The target is a DUF971 domain-containing protein from Pseudomonadota.

Target sequence: MMNVPHEIRLNAERNVLTLVYADAIYDLSAEYLRVYSPSAEVRGHGVGQEILQTGKRFVQITNLVGAGNYALKICFSDGHDSGLYDWHYLHNLAIKHDILWQDYLTRLNDAACSREFDDQAKKTVHGCGTCGKH

Starting antibody Fv, numbered sequentially along each chain: VH: QVQLQQSGAELVRPGTSVKISCKASGYKFTKYLTGWVKQRPGHGLEWIGDIYPKSGKINYNEKFKGKATLTADTSSSTAYMQLSSLTSEDSAVYFCATTVKDPKYWGQGTTLTVSS VL: DIQMTQSSSSFSVSLGDRTTITCKASEDIVIFIAWFQQKPGNAPRLLISGASNLQTGVPSRFSGSGSGKDYTLSITSLQTEDVATYYCQQRLFHEKTFGGGTKLEIK

Here is the predicted structure of the unmutated complex.
Amino acid sequence: MMNVPHEIRLNAERNVLTLVYADAIYDLSAEYLRVYSPSAEVRGHGVGQEILQTGKRFVQITNLVGAGNYALKICFSDGHDSGLYDWHYLHNLAIKHDILWQDYLTRLNDAACSREFDDQAKKTVHGCGTCGKH
Amino acid sequence: QVQLQQSGAELVRPGTSVKISCKASGYKFTKYLTGWVKQRPGHGLEWIGDIYPKSGKINYNEKFKGKATLTADTSSSTAYMQLSSLTSEDSAVYFCATTVKDPKYWGQGTTLTVSS
Amino acid sequence: DIQMTQSSSSFSVSLGDRTTITCKASEDIVIFIAWFQQKPGNAPRLLISGASNLQTGVPSRFSGSGSGKDYTLSITSLQTEDVATYYCQQRLFHEKTFGGGTKLEIK
Repeated sequence: MMNVPHEIRLNAERNVLTLVYADAIYDLSAEYLRVYSPSAEVRGHGVGQEILQTGKRFVQITNLVGAGNYALKICFSDGHDSGLYDWHYLHNLAIKHDILWQDYLTRLNDAACSREFDDQAKKTVHGCGTCGKH
Repeated sequence: QVQLQQSGAELVRPGTSVKISCKASGYKFTKYLTGWVKQRPGHGLEWIGDIYPKSGKINYNEKFKGKATLTADTSSSTAYMQLSSLTSEDSAVYFCATTVKDPKYWGQGTTLTVSS
Repeated sequence: DIQMTQSSSSFSVSLGDRTTITCKASEDIVIFIAWFQQKPGNAPRLLISGASNLQTGVPSRFSGSGSGKDYTLSITSLQTEDVATYYCQQRLFHEKTFGGGTKLEIK
């Protein structure tokens, strides 16, 4: 209950989702939401098997679908639609944004990958090699 | 006691501009959004946009981009809406509202009449 | 553009009766709908947010329900002070679209 926002906003360009809470407002880019999607396609099949997402700088949110009263399904312009963001997870993404965003940028730099281009040859392979299949 | 006090009614000529004020009291003005709503007979309610005074960030309904300009003065806890290039379609009652506990608190409304 | 359709612009109800007002969104708005009551000469009054969350000070005879695209405001045991125009508003997409309003009258 405390983690449910009072209001959610998708901007006209569909590249920023704003979460409005009682005492705070957070803007989360579509890229940020996409690269931290809670789907198996991004998380992999266990701890330490996360799959680095690349080439997502310009993704847009194409659809938002309610999953009961407990979660939000977010669909992206690159065809990714398997992420189910419960309200607690969304709140954590909002409050930890600066840390998680910096962590993502560091992982991209360490792997010599790009936000602009999906470079399959440079993706981190700590997890399942079949990530595009999920 | 949260209150939003709007400026008085305006009678203006087409092609001019008008600036409507919304003075907030009883809460931390910078902590919440201040939004604006247009009400014209036969058209119901239309959301114009809002401003977050802490950051200065503004969100407009695309329909009102170029028509409405939202500002806020944090030192006076006052939000402003300027309407430009006025036509008879801009004749309406305009409300401000704050997001303190959802948009529970509204100004009293400002009637704008655009007449040649 | 996100449209919010209230199926009736007005209807008449007897005192003490139960009535419902419906609102349909053109896109899935999850649960991010609000319901407002407005009497002539007054600002709108927020009744319900998040589809079903009744605001403090609003009589318990008001309730809201729905998810996705279809939403309902219910008033049980209609009172004379409930004569007003009722608006829904979607609060997910940037348009923040209001419905056209439903005027409630006494027979």

All structures and binding effects described here were computed, and none was measured.

## Variant 1

Heavy-chain Leu33Phe + light-chain Gly50Gln was predicted to improve binding over the starting design. In CDR-H1, Leu33 had rested against target Ile25, and the larger Phe ring also reached target Arg9. In CDR-L2, Gly50 had made no lasting contact, whereas Gln lay against target His6 and hydrogen-bonded to the backbone of target Pro5. Either gain could have outweighed the loss of a backbone hydrogen bond between light-chain His94 and target Leu10. Both edits were kept.

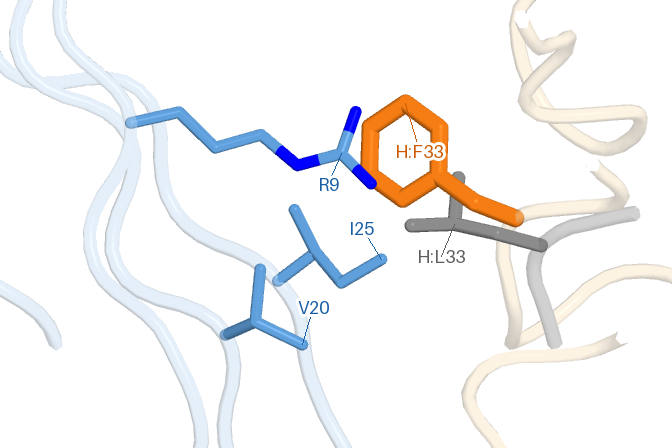
Heavy-chain Leu33Phe beside target Arg9, Val20 and Ile25, with the old side chain gray, the new one orange and target residues blue. Only one of the repeated predictions is pictured each time, with dashes for its possible hydrogen bonds; the text follows the consensus of the predictions, so the two can differ.

## Variant 2

With heavy-chain Lys31His, predicted affinity stayed about level with the best design so far. Lys and His alike only grazed target Ile25, so this CDR-H1 side chain probably contributed little. The edit was not kept.

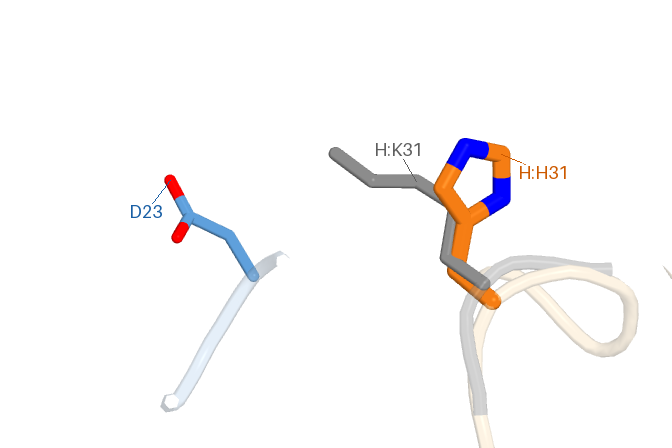
Heavy-chain Lys31His near target Asp23.

## Variant 3

Heavy-chain Lys101Gln + light-chain His94Met left computed binding essentially unchanged. Position 101 in CDR-H3 skimmed target His6 with either side chain. In CDR-L3, His94 had leaned on target Ala12, while Met only brushed target Arg9 and Leu10. Neither original side chain seemed essential, and neither edit was adopted.

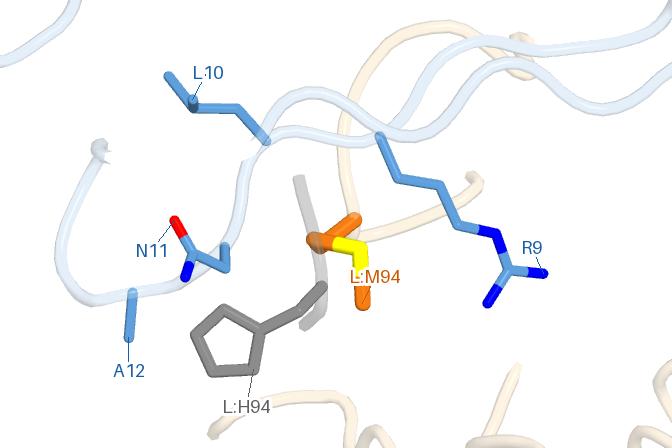
Light-chain His94Met with target Arg9, Leu10, Asn11 and Ala12.

## Variant 4

Predicted affinity rose sharply with light-chain Arg91Val. This CDR-L3 arginine had formed a salt bridge with target Glu7, but it also placed a positive charge near target Arg9. Val kept the packing against Glu7 with neither charge interaction, suggesting that the repulsion and bulk of Arg had cost more than its salt bridge returned.

Elsewhere, heavy-chain Val100 gained contact with target His6, and heavy-chain Glu62 settled against target Ala12, though close to the like charge of target Glu13. This became the best design so far.

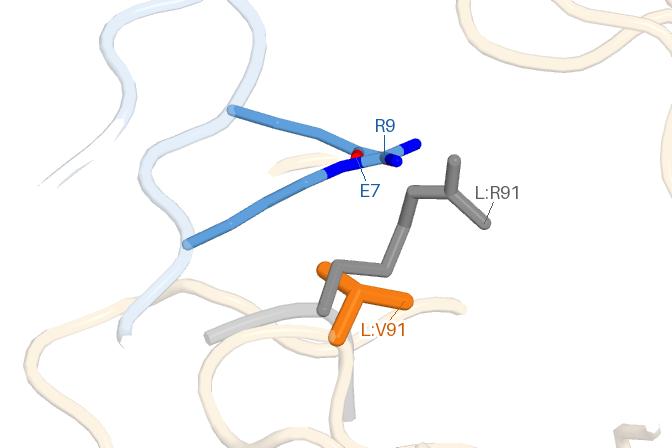
Light-chain Arg91Val beside target Glu7 and Arg9.

## Variant 5

Light-chain Val30Leu + Gln50Gly was predicted to impair binding severely. In CDR-L1, Leu touched the same target residues as Val had: Leu64, Val65 and Leu72. Returning to Gly50 removed the hydrogen bonds to the backbone of target Pro5 and His6, and heavy-chain Glu62 also left target Ala12. The missing bonds offered a plausible cause, but Leu might also have fitted less well. Both edits were discarded.

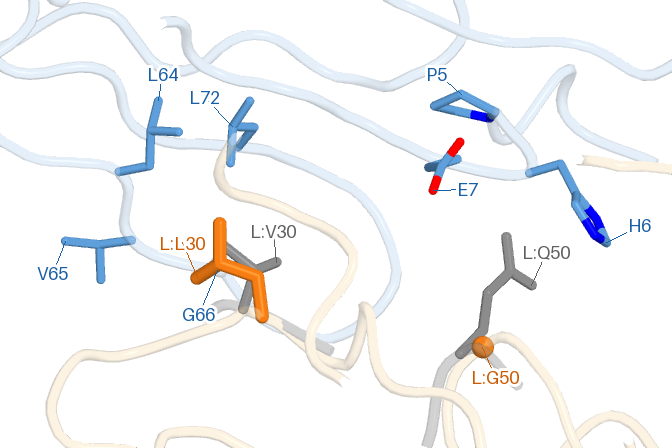
Light-chain Val30Leu and Gln50Gly with target Pro5, His6, Glu7, Leu64, Val65, Gly66 and Leu72.

## Variant 6

Computed binding went down steeply with heavy-chain Asp50Ser + light-chain His94Asp. Asp50 in CDR-H2 had formed a salt bridge with target Arg9, and light-chain His94 had rested on target Ala12. The variant could not be placed reliably on the target, so its new contacts were unknown. Since Ser cannot balance Arg9's charge and position 94 had tolerated Met, the lost bridge was a likely cause, although the new Asp could also have hurt. Neither edit was kept.

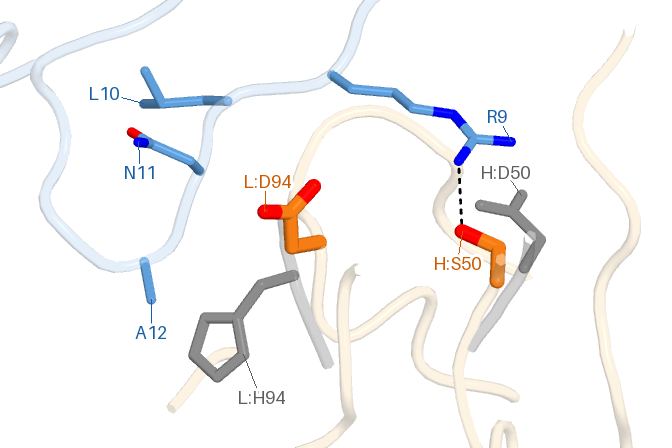
Light-chain His94Asp and heavy-chain Asp50Ser with target Arg9, Leu10, Asn11 and Ala12.

## Variant 7

Heavy-chain Phe33Trp + Lys57Gly was predicted to destabilize the complex greatly. Phe33 had by now been packing against target Arg9, Val20 and Ile25, and the bulkier Trp lost Val20. Gly57 in CDR-H2 gave up the salt bridge from Lys to target Asp27. Heavy-chain Val100 and Glu62 also lost contacts, while light-chain Val30 and Phe32 gained some. Either edit could have caused the drop, and both were set aside.

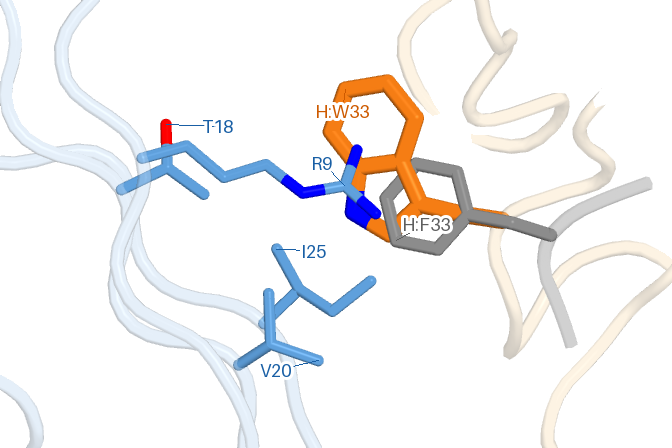
Heavy-chain Phe33Trp among target Arg9, Thr18, Val20 and Ile25.

## Variant 8

With heavy-chain Val100Ser + light-chain His94Trp, predicted affinity fell a long way. Val100 in CDR-H3 had nestled against target His6, Glu7 and Val20, whereas Ser made only a hydrogen bond from its backbone to His6. Trp94 touched target Asn11 and Ala12 and restored the backbone hydrogen bond to target Leu10, but light-chain Gln50 lost its bond to target His6. The added bonds seemingly could not replace Val's nonpolar packing, though Trp may have carried its own cost. The pair was not retained.

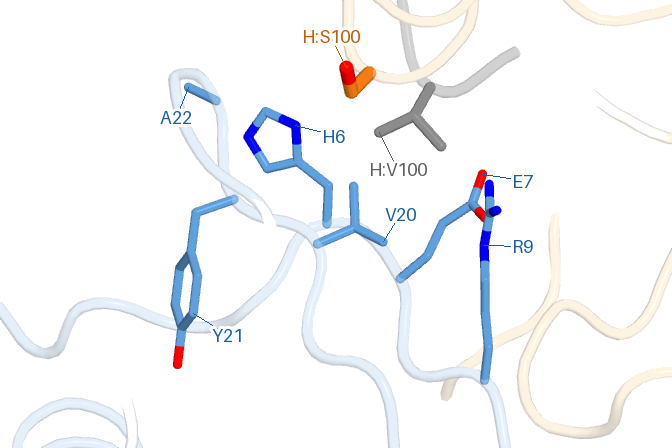
Heavy-chain Val100Ser with target His6, Glu7, Arg9, Val20, Tyr21 and Ala22.

## Variant 9

Heavy-chain Phe33Trp + light-chain Asp28Trp sent computed binding far down. Trp33 again held target Arg9 and Ile25 but missed Val20. In CDR-L1, Asp28 had only skirted target Leu64, Val65 and Gly66, and Trp merely brushed Leu64. Nearby, light-chain Val30 traded target Leu64 for Trp87. The repeated loss of Val20 suggested that Trp was too large for position 33, although it was never tested alone. Both edits were dropped.

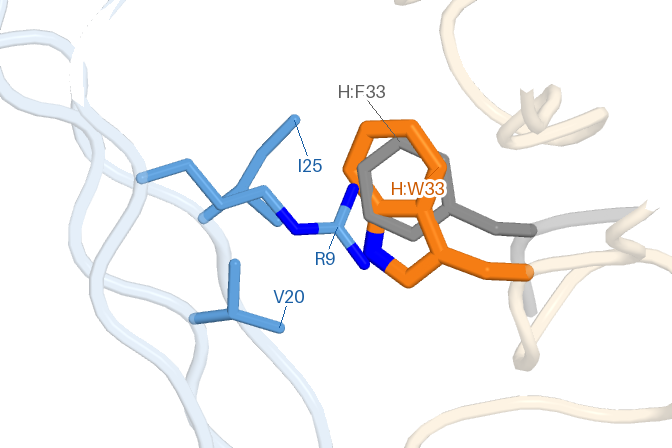
Heavy-chain Phe33Trp against target Arg9, Val20 and Ile25.

## Variant 10

Light-chain Asp28Gln + Phe93Trp was predicted to impair binding. Gln28 stayed as peripheral as Asp had been. In CDR-L3, Phe93 had packed against target Leu10 and Arg14, and Trp extended this to target Leu64. Meanwhile, light-chain Val30 lost Leu64 and met target Gly66, so the larger ring may have displaced a useful contact. Neither edit was carried forward.

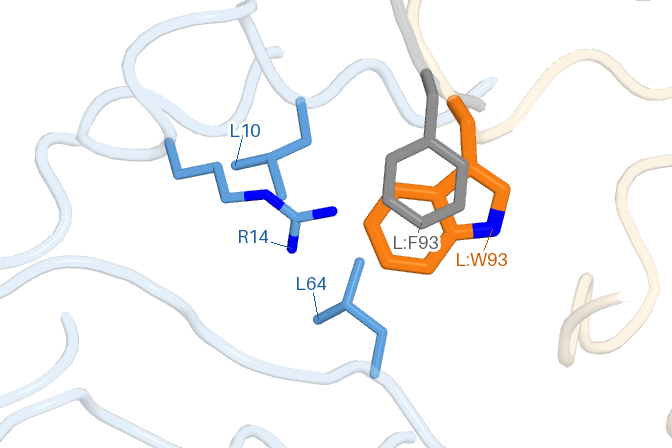
Light-chain Phe93Trp beside target Leu10, Arg14 and Leu64.

## Variant 11

Computed binding went up with light-chain Phe32Trp + Lys96Phe. In CDR-L1, Trp kept Phe's contacts with target Glu7, Ile8 and Trp87, and added packing on target His6 and a hydrogen bond to its backbone. Unlike Phe, Trp has a ring NH that can donate such a bond.

In CDR-L3, Lys96 had pressed a positive charge against target Arg9, and Phe kept that contact without the repulsion. Both changes made chemical sense, but their shares could not be separated. The pair joined the best design so far.

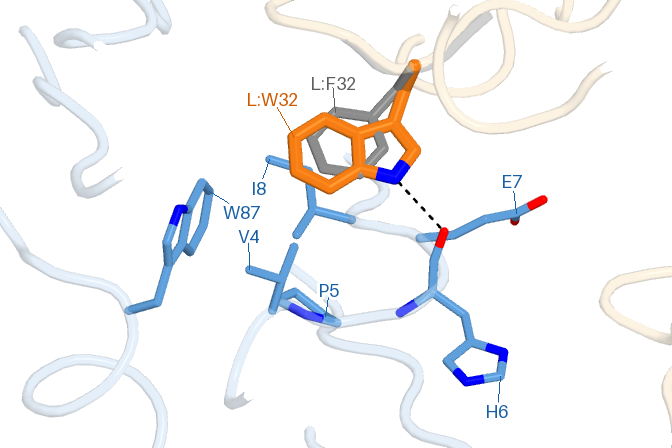
Light-chain Phe32Trp with target Val4, Pro5, His6, Glu7, Ile8 and Trp87.

## Variant 12

Heavy-chain Thr34Met made no appreciable difference to predicted affinity. Neither side chain at this CDR-H1 position engaged the target consistently. Light-chain Trp32 lost its packing on target His6 at no evident cost. Thr34 stayed.

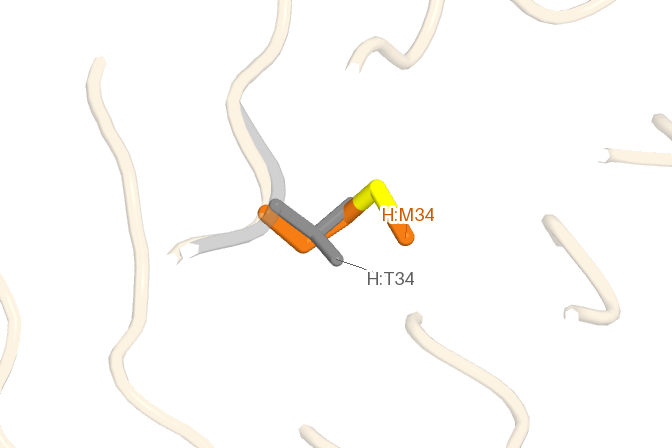
Heavy-chain Thr34Met, with no target residue near enough to show.

## Variant 13

Heavy-chain Tyr52Asn + Asp102Gly was predicted to destabilize the complex substantially. The Tyr52 ring in CDR-H2 had covered target Ile25, which the small, polar Asn scarcely reached. Asp102 had no lasting target contact, and Gly only grazed target Glu7, yet neighbouring heavy-chain Val100 came away from target Glu7 and Val20. Uncovering Ile25, loosening CDR-H3 with a glycine, or both could explain the result. The edits were not kept.

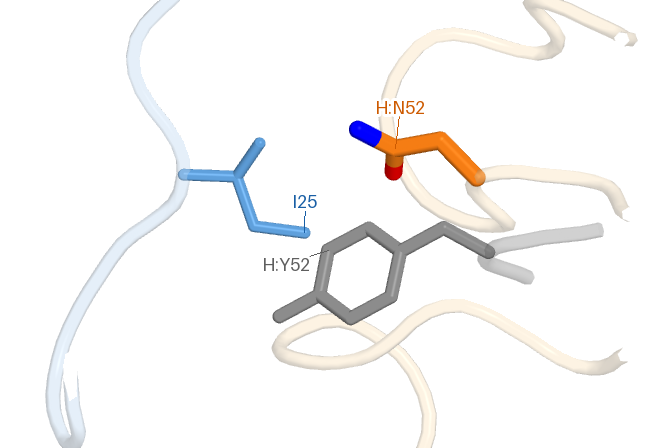
Heavy-chain Tyr52Asn next to target Ile25.

## Variant 14

Predicted affinity fell steeply with heavy-chain Lys31His + light-chain Val30Leu. The antibody shifted on the target, and Leu30 met target Asn63 in place of the hydrophobic Leu64, Val65 and Leu72. Where Lys31 had only skimmed target Ala22, His packed against Ala22 and Asp23 and hydrogen-bonded to the Asp23 backbone. However, heavy-chain Phe33 lost target Ile25, and heavy-chain Val100 lost target Glu7.

Lys31His alone had been neutral in an earlier design, and both variants with Leu30 fared badly, making Leu the likelier cause. Neither edit was adopted.

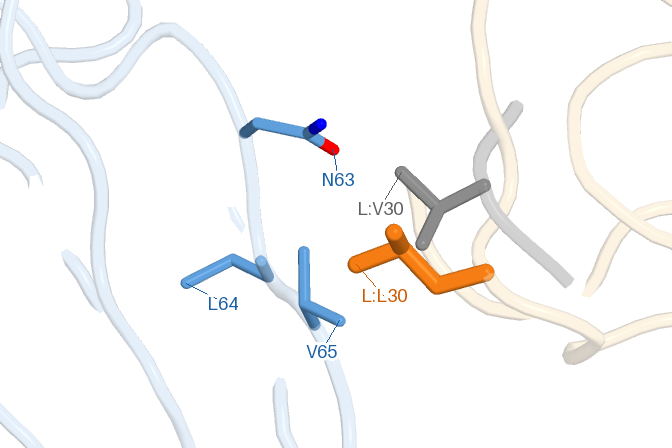
Light-chain Val30Leu with target Asn63, Leu64 and Val65, the old binder overlaid on the new pose.

## The design and its target

Variant 11 was the best overall, with a confidently modelled interface and predicted binding far above the start. It carried heavy-chain Leu33Phe and light-chain Phe32Trp + Gly50Gln + Arg91Val + Lys96Phe.

Final sequence: VH: QVQLQQSGAELVRPGTSVKISCKASGYKFTKYFTGWVKQRPGHGLEWIGDIYPKSGKINYNEKFKGKATLTADTSSSTAYMQLSSLTSEDSAVYFCATTVKDPKYWGQGTTLTVSS VL: DIQMTQSSSSFSVSLGDRTTITCKASEDIVIWIAWFQQKPGNAPRLLISQASNLQTGVPSRFSGSGSGKDYTLSITSLQTEDVATYYCQQVLFHEFTFGGGTKLEIK

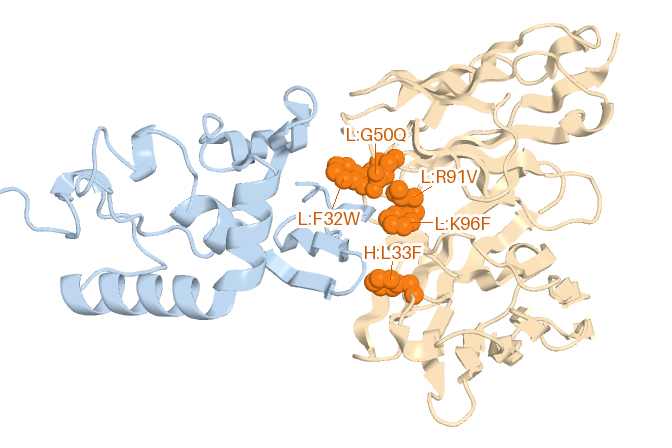
The whole final complex, with the target pale blue, the binder pale orange and side chains that differ from the start as orange spheres.

The predictions favored a binder built around the target strand from His6 to Leu10. Near target Arg9, they favored an acid at heavy-chain 50 and uncharged, nonpolar residues at light-chain 91 and 96, with Arg91Val the only gain traced to a single edit. Light-chain Gln50 and Trp32 hydrogen-bonded to the target backbone at Pro5 and His6, and light-chain Leu92 paired its backbone with target Leu10.

Around this strand, the favored designs covered target Val20 and Ile25 with heavy-chain Phe33, Tyr52 and Val100, and paired heavy-chain Lys57 with target Asp27. A compact light-chain Val30 suited target Leu64, Val65 and Leu72, while light-chain Phe93 lay on target Leu10 and Arg14.

The predictions argued against positive charge beside target Arg9. Less firmly, because those edits came in pairs, they also disfavored removing the salt bridges at heavy-chain 50 and 57, putting small polar residues at heavy-chain 52 and 100, or adding bulk beyond Phe at heavy-chain 33, Val at light-chain 30 and Phe at light-chain 93.